Side-chain changes in a nanobody modelled against a Bosea DUF1488 protein

The target is a DUF1488 domain-containing protein from Bosea, and the sequence used may represent one domain of it.

Target sequence: MRLAMAFVFDAHTAPDLANWRQGVRFCMVDGTRRATCLIGTSTLRELGPDELESDKQCLAQFYLHCGVIASAAARLLGAGVSEGNSIVQVMLANLL

The binder is a 112-residue nanobody (VHH) with this starting sequence: EVQLVESGGGLVQAGGSLRLSCVASGIDISKSLMAWYRQPPGNERDWVATITRPETYYADSVKGRFTVSRDNAKNTLYLQMNSLEPEDTATYYCWDVLRRIWGQGTLVTVSS

Structure prediction before any mutation:
């Protein structure tokens, strides 16, 4: 029997900025598995009208749009994208 | 030329309802990432809602009261606003996320 568990945003692990402002790293969980995801700074900027010029602005943008970002990450993980040790990147196309 | 034109704003009493429209031309709204923003008087623009192809997402302050929808035949995005409060007073804008194009805005005033 296969139980399909959806990945959800892990509110217990704080998102953080990747070095060199590559984006925001965050965790998704499905009860037994954990996945590391990344949304790049350029993709975060596209979600709103304002420039993101500081770490605080990037994190604020992530939290503001967390629903749409986490939903896209869950869809990627449900399709098997994270099978392995690699970081799952949420790209602008995945937010469509 | 791409244009977004909002309409449907006006004066409404608290507890009332209003439906805003955003008519698009020059793009196919059914294949676009669209959002609603609002700017209260004297304040910065606030995100209200985003519609993707499969889903809609809302700011916490409007969840359960506001609903976004599309009419693809009319190339129109809607914002249904229920249980309006004075704090919802703002100019409302539709926004094409990828093209970064704003409409002109439509004013909503909610009186006590």
């Amino acid at each position: 029997m296969r139980l399909a568990m959806a990945f959800v945003f892990d509110a217990h692990t704080a998102p953080d900025l990747a070095n060199w402002r590559q984006g925001v790293r965050f965790c998704m969980v499905d009860g037994t598995r954990r996945a590391t995801c990344l949304i790049g700074t350029s993709t975060l900027r596209e979600l709103g009208p304002d420039e993101l010029e500081s770490d605080k602005q990037c994190l604020a943008q992530f939290y503001l749009h967390c629903g749409v970002i986490a939903s896209a990450a869950a869809r990627l993980l449900g399709a098997g994208v994270s099978e392995g040790n690699s970081i799952v990147q949420v790209m602008l196309a995945n937010l469509l | 030329e791409v244009q977004l034109v909002e309409s449907g704003g006006g004066l409404v009493q608290a507890g009332g309802s209003l439906r805003l429209s955003c008519v698009a031309s020059g793009i196919d709204i059914s294949k676009s990432l669209m959002a609603w923003y609002r700017q209260p008087p004297g304040n910065e623009r606030d995100w209200v809602a985003t519609i993707t192809r499969p889903e809609t997402y809302y700011a916490d302050s409007v969840k359960g009261r506001f609903t976004v929808s599309r009419d693809n035949a009319k190339n129109t995005l809607y914002l249904q606003m229920n249980s309006l409060e004075p704090e919802d007073t703002a100019t409302y804008y539709c926004w094409d996320v990828l093209r970064r194009i704003w409409g002109q805005g439509t004013l909503v005033t909610v009186s006590s």

The site on the target is largely helical. It takes in Arg45, Glu46 and Leu47 with the adjoining loop from Gly48 to Asp50, a helical face bearing Leu64, His65, Gly67, Val68, Ser71 and Arg75, and Leu92, Leu95 and Leu96 at the end of the chain. Numbering is sequential along each chain and follows no antibody scheme. All structures and binding changes described here are computed predictions, not experimental observations.

The starting nanobody meets this site with both its CDR loops and its framework. Each variant changes the nanobody alone and is compared with the running best, initially the starting design.

The first variant changes glutamate 55 to aspartate and tyrosine 57 to phenylalanine, both in CDR2, and is predicted to strengthen binding greatly. Glu55 and Tyr57 both hydrogen-bond to the target's Ser71. The shorter Asp55 only grazes that serine, while Phe57 loses its hydrogen bond but still packs against the target's Gly67, Val68 and Ser71. The binder's Leu33 also loosens from the target's Leu96. Lost contacts do not explain a gain, although a ring without a hydroxyl may suit this mostly nonpolar patch. Neither change can be credited alone, and both are carried forward.

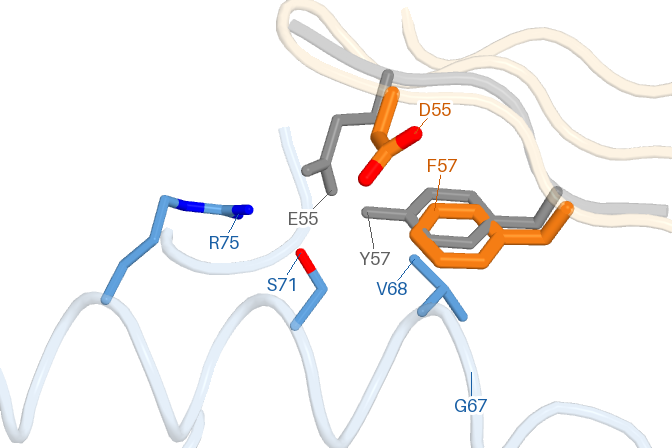
Tyrosine 57 to phenylalanine and glutamate 55 to aspartate beside the target's Gly67, Val68, Ser71 and Arg75, with old side chains gray, new ones orange and target residues blue. The close-ups each come from a single predicted structure, whose polar contacts are dashed; some don't hold up in repeat predictions, and the text doesn't count them.

Changing arginine 53 to phenylalanine in CDR2 is predicted to weaken binding. Arg53 packs against the target's Leu96 and forms a backbone-to-backbone hydrogen bond with it, whereas Phe53 makes only marginal contact. The rigid ring may shift the loop enough to disturb even that main-chain bond. Arg53 stays.

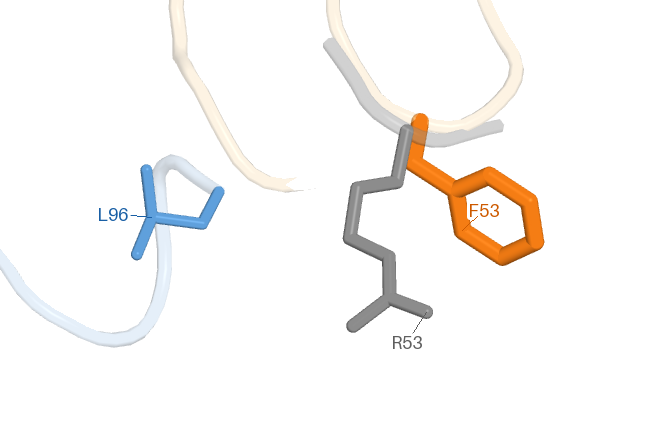
Arginine 53 to phenylalanine, with the target's Leu96.

Changing phenylalanine 57 to isoleucine is strongly disfavored by the calculation. The packing on the target's Gly67, Val68 and Ser71 gives way to a complex that cannot be modelled with confidence. Isoleucine is also hydrophobic, so shape probably matters: glycine leaves a shallow spot on a helix that a flat ring can cover better than a branched chain. Phe57 is retained.

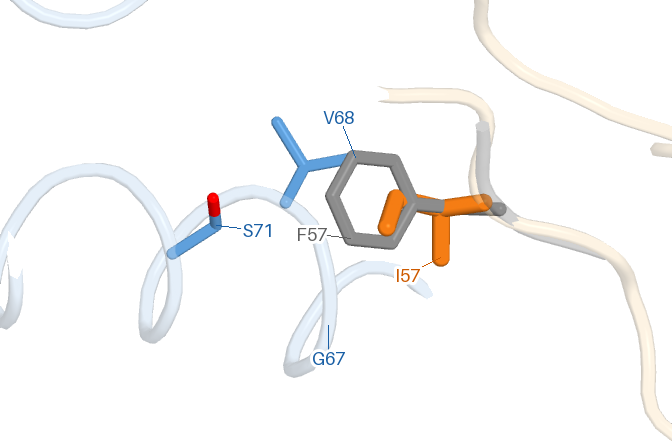
Phenylalanine 57 to isoleucine, with the target's Gly67, Val68 and Ser71.

A variant combining leucine 33 to tryptophan in CDR1 with phenylalanine 57 to serine is predicted to destabilize the complex severely. Leu33 only brushes the target's Leu95 and Leu96, while Phe57 covers the helical face. The variant has no reliable binding arrangement. Serine is probably too small to replace the ring, and tryptophan may crowd its neighbors, but the effects cannot be separated. Both changes are dropped.

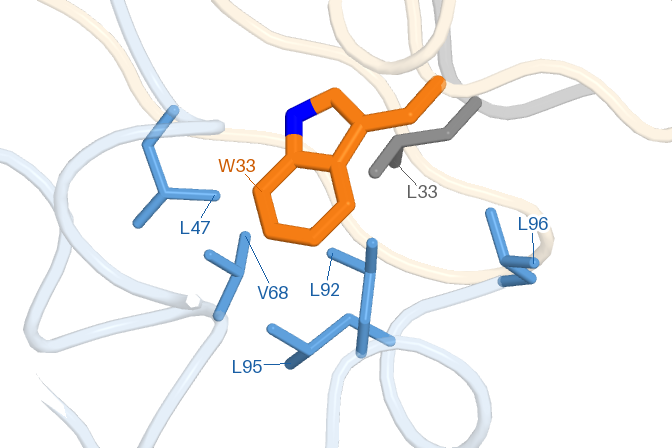
Leucine 33 to tryptophan, with the target's Leu47, Val68, Leu92, Leu95 and Leu96.

Together, arginine 53 to histidine and phenylalanine 57 to glutamate are expected to hurt binding badly. The original residues hold the target's Leu96 and the patch around Gly67, respectively, and the altered nanobody has no confident placement. Burying a carboxylate against glycine and valine is likely to be costly, though His53 may contribute too. The running best is unchanged.

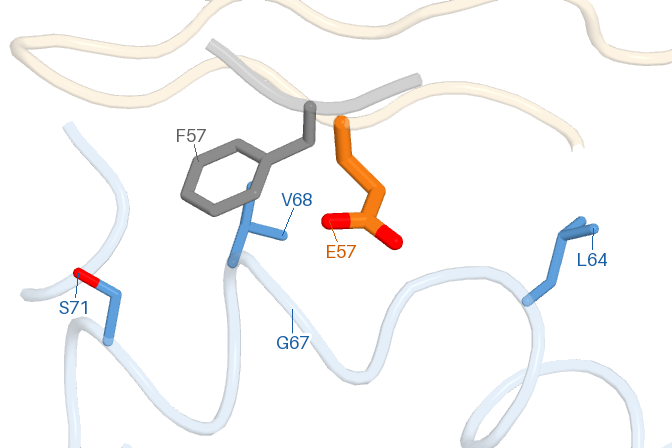
Phenylalanine 57 to glutamate, with the target's Leu64, Gly67, Val68 and Ser71.

In CDR3, changing arginine 100 to glutamate is predicted to diminish binding sharply. Arg100 forms a salt bridge with the target's Glu46 and hydrogen-bonds to the backbone of Glu46 and Gly48. With Glu100, the position of the binder becomes uncertain. The reversed charge would be expected to repel Glu46, and a carboxylate cannot donate hydrogen bonds to backbone carbonyls. Arg100 is kept.

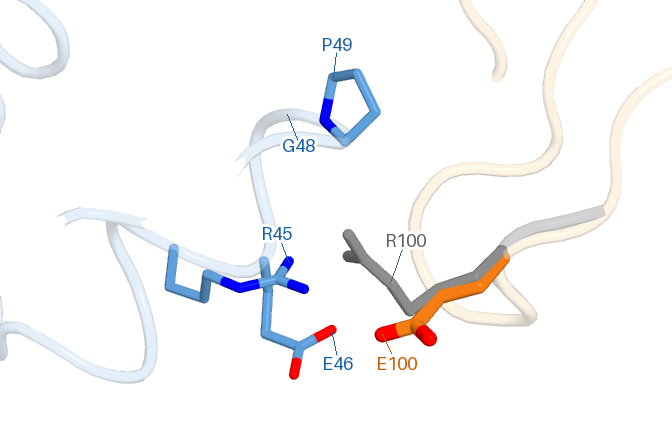
Arginine 100 to glutamate, overlaid on the earlier design's pose, with the target's Arg45, Glu46, Gly48 and Pro49.

The calculation strongly disfavors the pairing of valine 97 to isoleucine with arginine 100 to lysine, both in CDR3. Val97 packs against the target's Leu47, but the larger Ile97 only skims Glu46 and Leu47. Lys100 preserves the salt bridge to the target's Glu46 and loses the backbone hydrogen bonds, while the binder's Arg53 no longer packs on the target's Leu96. Positive charge may be insufficient without arginine's broad hydrogen-bonding group, but Ile97 could also account for the loss. Neither change is adopted.

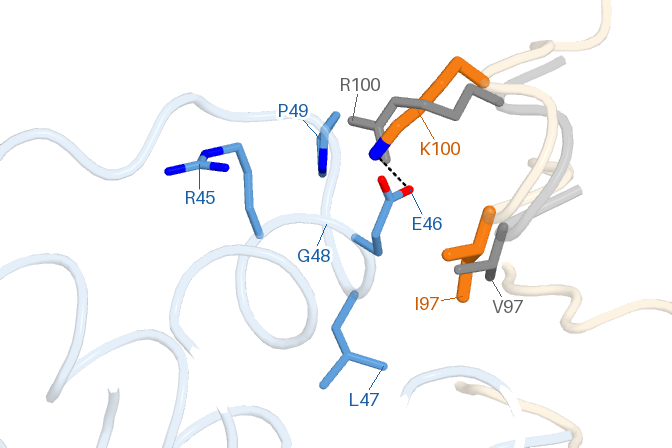
Arginine 100 to lysine and valine 97 to isoleucine, with the target's Arg45, Glu46, Leu47, Gly48 and Pro49.

Changing lysine 31 to isoleucine in CDR1 and threonine 52 to asparagine in CDR2 is predicted to boost binding. Position 31 has no steady contact with the target in either form. Thr52 lies only loosely against the target's Val68, Leu95 and Leu96, whereas Asn52 hydrogen-bonds to the backbone of Leu95 and packs on Leu96. The longer reach of the amide is a plausible source of the gain, although no variant separates the two changes. Both enter the running best.

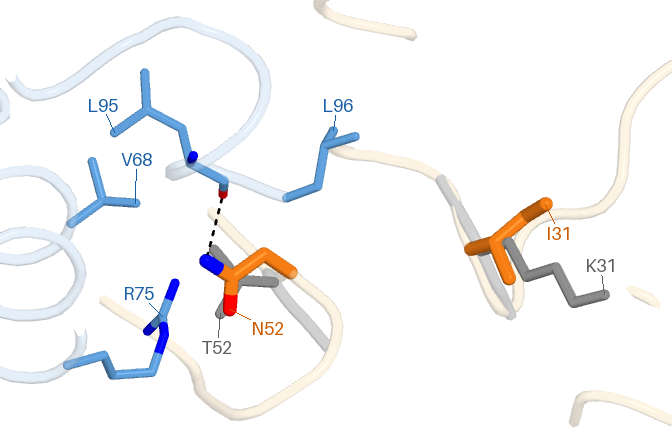
Threonine 52 to asparagine and lysine 31 to isoleucine, with the target's Val68, Arg75, Leu95 and Leu96.

Leucine 33 to glutamine, combined with phenylalanine 57 to isoleucine, is predicted to weaken binding greatly. Leu33 makes light contact with the target's Leu47, Leu95 and Leu96, and Phe57 rests on the helical face. No dependable complex emerges for the variant. Ile57 alone had a similar effect earlier, so this says little about placing a polar glutamine among those leucines. Both changes are discarded.

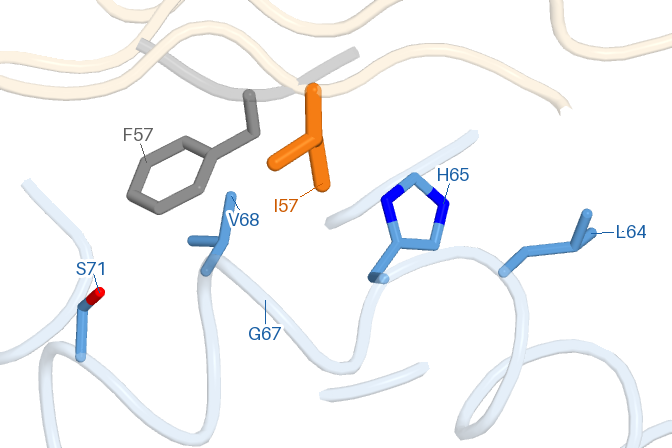
Phenylalanine 57 to isoleucine, with the target's Leu64, His65, Gly67, Val68 and Ser71.

Changing valine 97 to tyrosine is expected to hurt binding severely. Valine fits against the target's Leu47, while the tyrosine variant cannot be placed confidently. The space probably suits a compact nonpolar side chain, a reading consistent with the poorer packing of Ile97. Val97 remains.

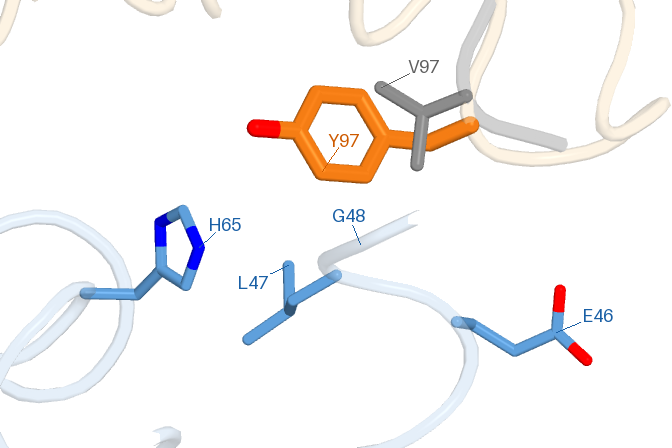
Valine 97 to tyrosine, with the target's Glu46, Leu47, Gly48 and His65.

Changing asparagine 52 to aspartate is predicted to destabilize the complex substantially. In place of asparagine's hydrogen bond to the backbone of the target's Leu95 and its packing on Leu96, the model offers no trustworthy arrangement. The side chains are nearly the same size, which points to chemistry: aspartate lacks the amide donor and would bring negative charge near backbone oxygens at the end of the target chain. Asn52 is retained.

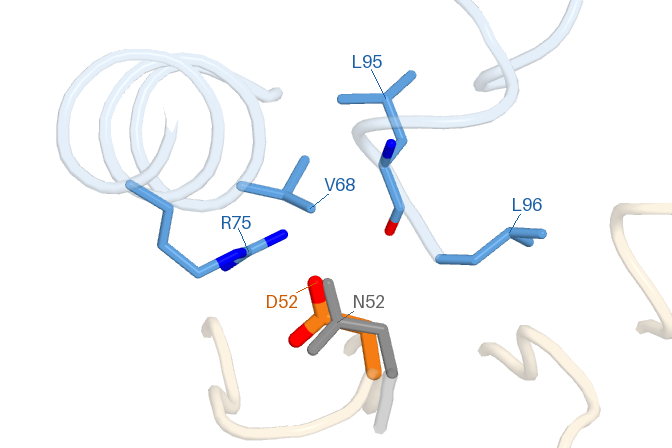
Asparagine 52 to aspartate, overlaid on the earlier design's pose, with the target's Val68, Arg75, Leu95 and Leu96.

A variant with phenylalanine 57 to methionine and arginine 100 to glycine is heavily disfavored by the calculation. It removes the ring from the helical face along with the side chain that bridges to the target's Glu46 and hydrogen-bonds to the backbone of Glu46, Gly48 and Pro49. Glycine also ends a like-charge approach to the target's Arg45, but no confident complex results. Either change could be responsible, and neither is kept.

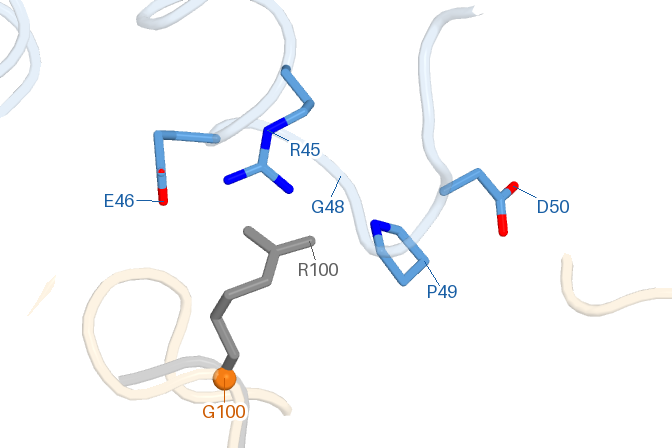
Arginine 100 to glycine, overlaid on the earlier design's pose, with the target's Arg45, Glu46, Gly48, Pro49 and Asp50.

Changing proline 54 to histidine in CDR2 is predicted to strengthen binding. Proline only packs against the target's Arg75, whereas histidine keeps that packing and adds a hydrogen bond. An uncharged imidazole can both lie against an arginine and accept a hydrogen bond from it, which may explain the gain. His54 joins the running best.

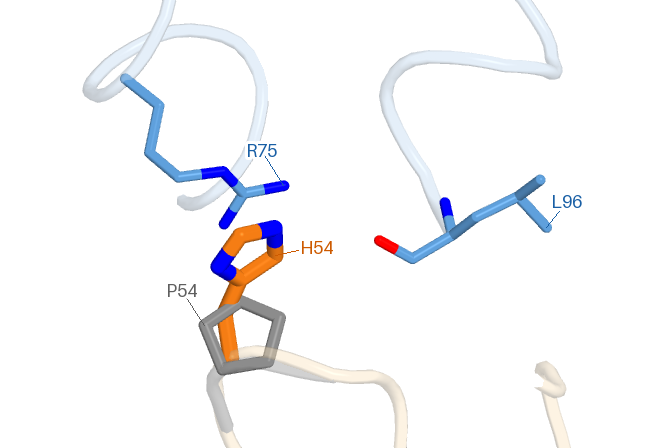
Proline 54 to histidine, with the target's Arg75 and Leu96.

Changing phenylalanine 57 to histidine is predicted to leave binding about the same. His57 still packs on the target's Gly67 and Val68 but no longer on Ser71, which gains a hydrogen bond from the binder's Asp55. A smaller, more polar ring thus seems able to cover the essential part of the patch. With no clear advantage for histidine, Phe57 stays.

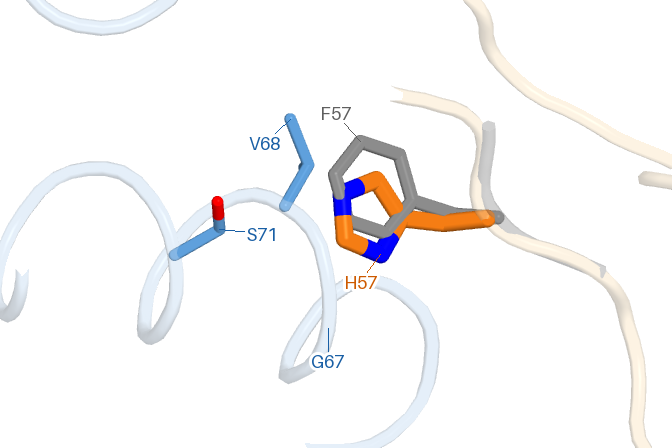
Phenylalanine 57 to histidine, with the target's Gly67, Val68 and Ser71.

Histidine 54 to tyrosine, together with leucine 98 to isoleucine in CDR3, is expected to make little difference. Tyr54 packs on the target's Arg75 without the hydrogen bond, and Ile98 contacts the target's Leu92 and Leu96 as leucine does. The hydrogen bond at position 54 may therefore be dispensable when a ring is present, although the two changes could offset each other. Neither is carried forward.

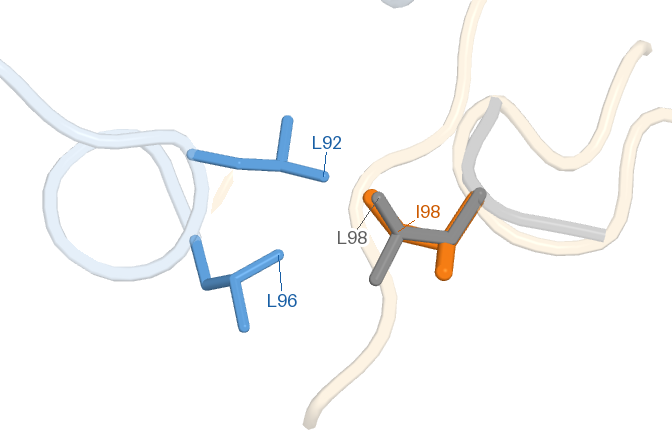
Leucine 98 to isoleucine, with the target's Leu92 and Leu96.

Changing phenylalanine 57 to glutamine is predicted to diminish binding greatly. Gln57 packs on the target's Gly67 and Val68, and the binder's Asp55 gains a hydrogen bond to the target's Ser71 and a salt bridge to Arg75. These contacts resemble those seen with His57 and do not explain the loss. A flexible amide may simply cover the patch less well than an aromatic ring. Phe57 is kept.

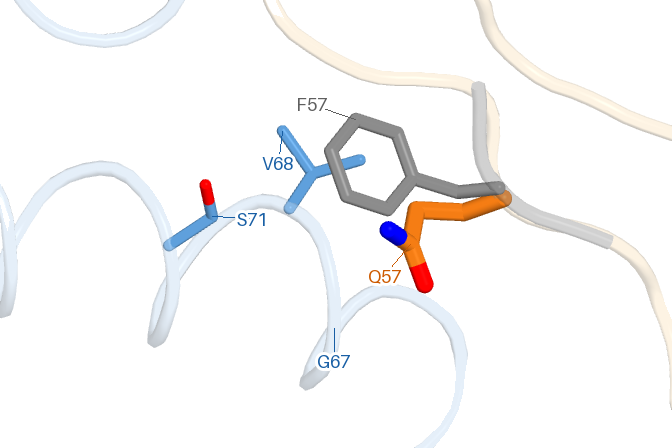
Phenylalanine 57 to glutamine, with the target's Gly67, Val68 and Ser71.

The best design overall carries Ile31, Asn52, His54, Asp55 and Phe57. Its interface is modelled with confidence, and it is predicted to bind much more strongly than the starting nanobody.

Final sequence: EVQLVESGGGLVQAGGSLRLSCVASGIDISISLMAWYRQPPGNERDWVATINRHDTFYADSVKGRFTVSRDNAKNTLYLQMNSLEPEDTATYYCWDVLRRIWGQGTLVTVSS

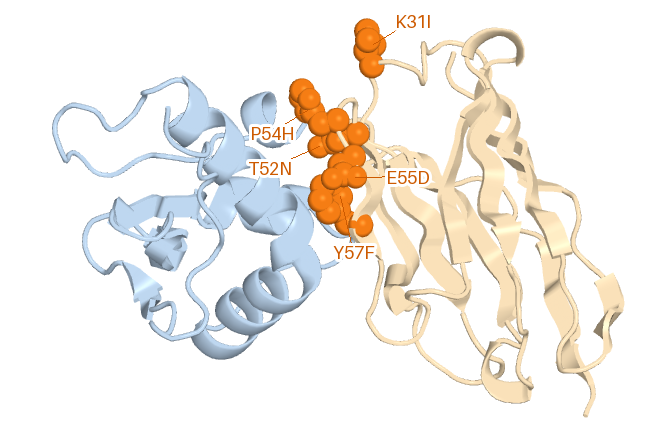
The whole final complex, with the target pale blue, the binder pale orange and the side chains that differ from the start as orange spheres.

For this target, the predictions favor a flat aromatic ring at binder position 57 over the target's Gly67 and Val68, with phenylalanine and histidine performing comparably. They favor arginine at 100 for the target's Glu46 and neighboring backbone, and compact valine at 97 against the target's Leu47. At the end of the target chain, the preferred arrangement has a neutral hydrogen-bond donor, asparagine, at binder position 52, arginine at 53, and leucine or possibly isoleucine at 98. Histidine, or perhaps tyrosine, at 54 suits the target's Arg75. The binder's Tyr37, Trp95 and Trp102 pack around the target's Pro49, and its Trp47 meets the target's Leu64 and His65, but these positions were never varied.

The calculations argue against nonaromatic side chains at 57, negative charge at 52 or 100, a bulky residue at 97 and phenylalanine at 53. On this surface they appear to reward close-fitting shapes and hydrogen bonds to the target's backbone, while extra polar contacts nearby do not make up for losing the ring at 57.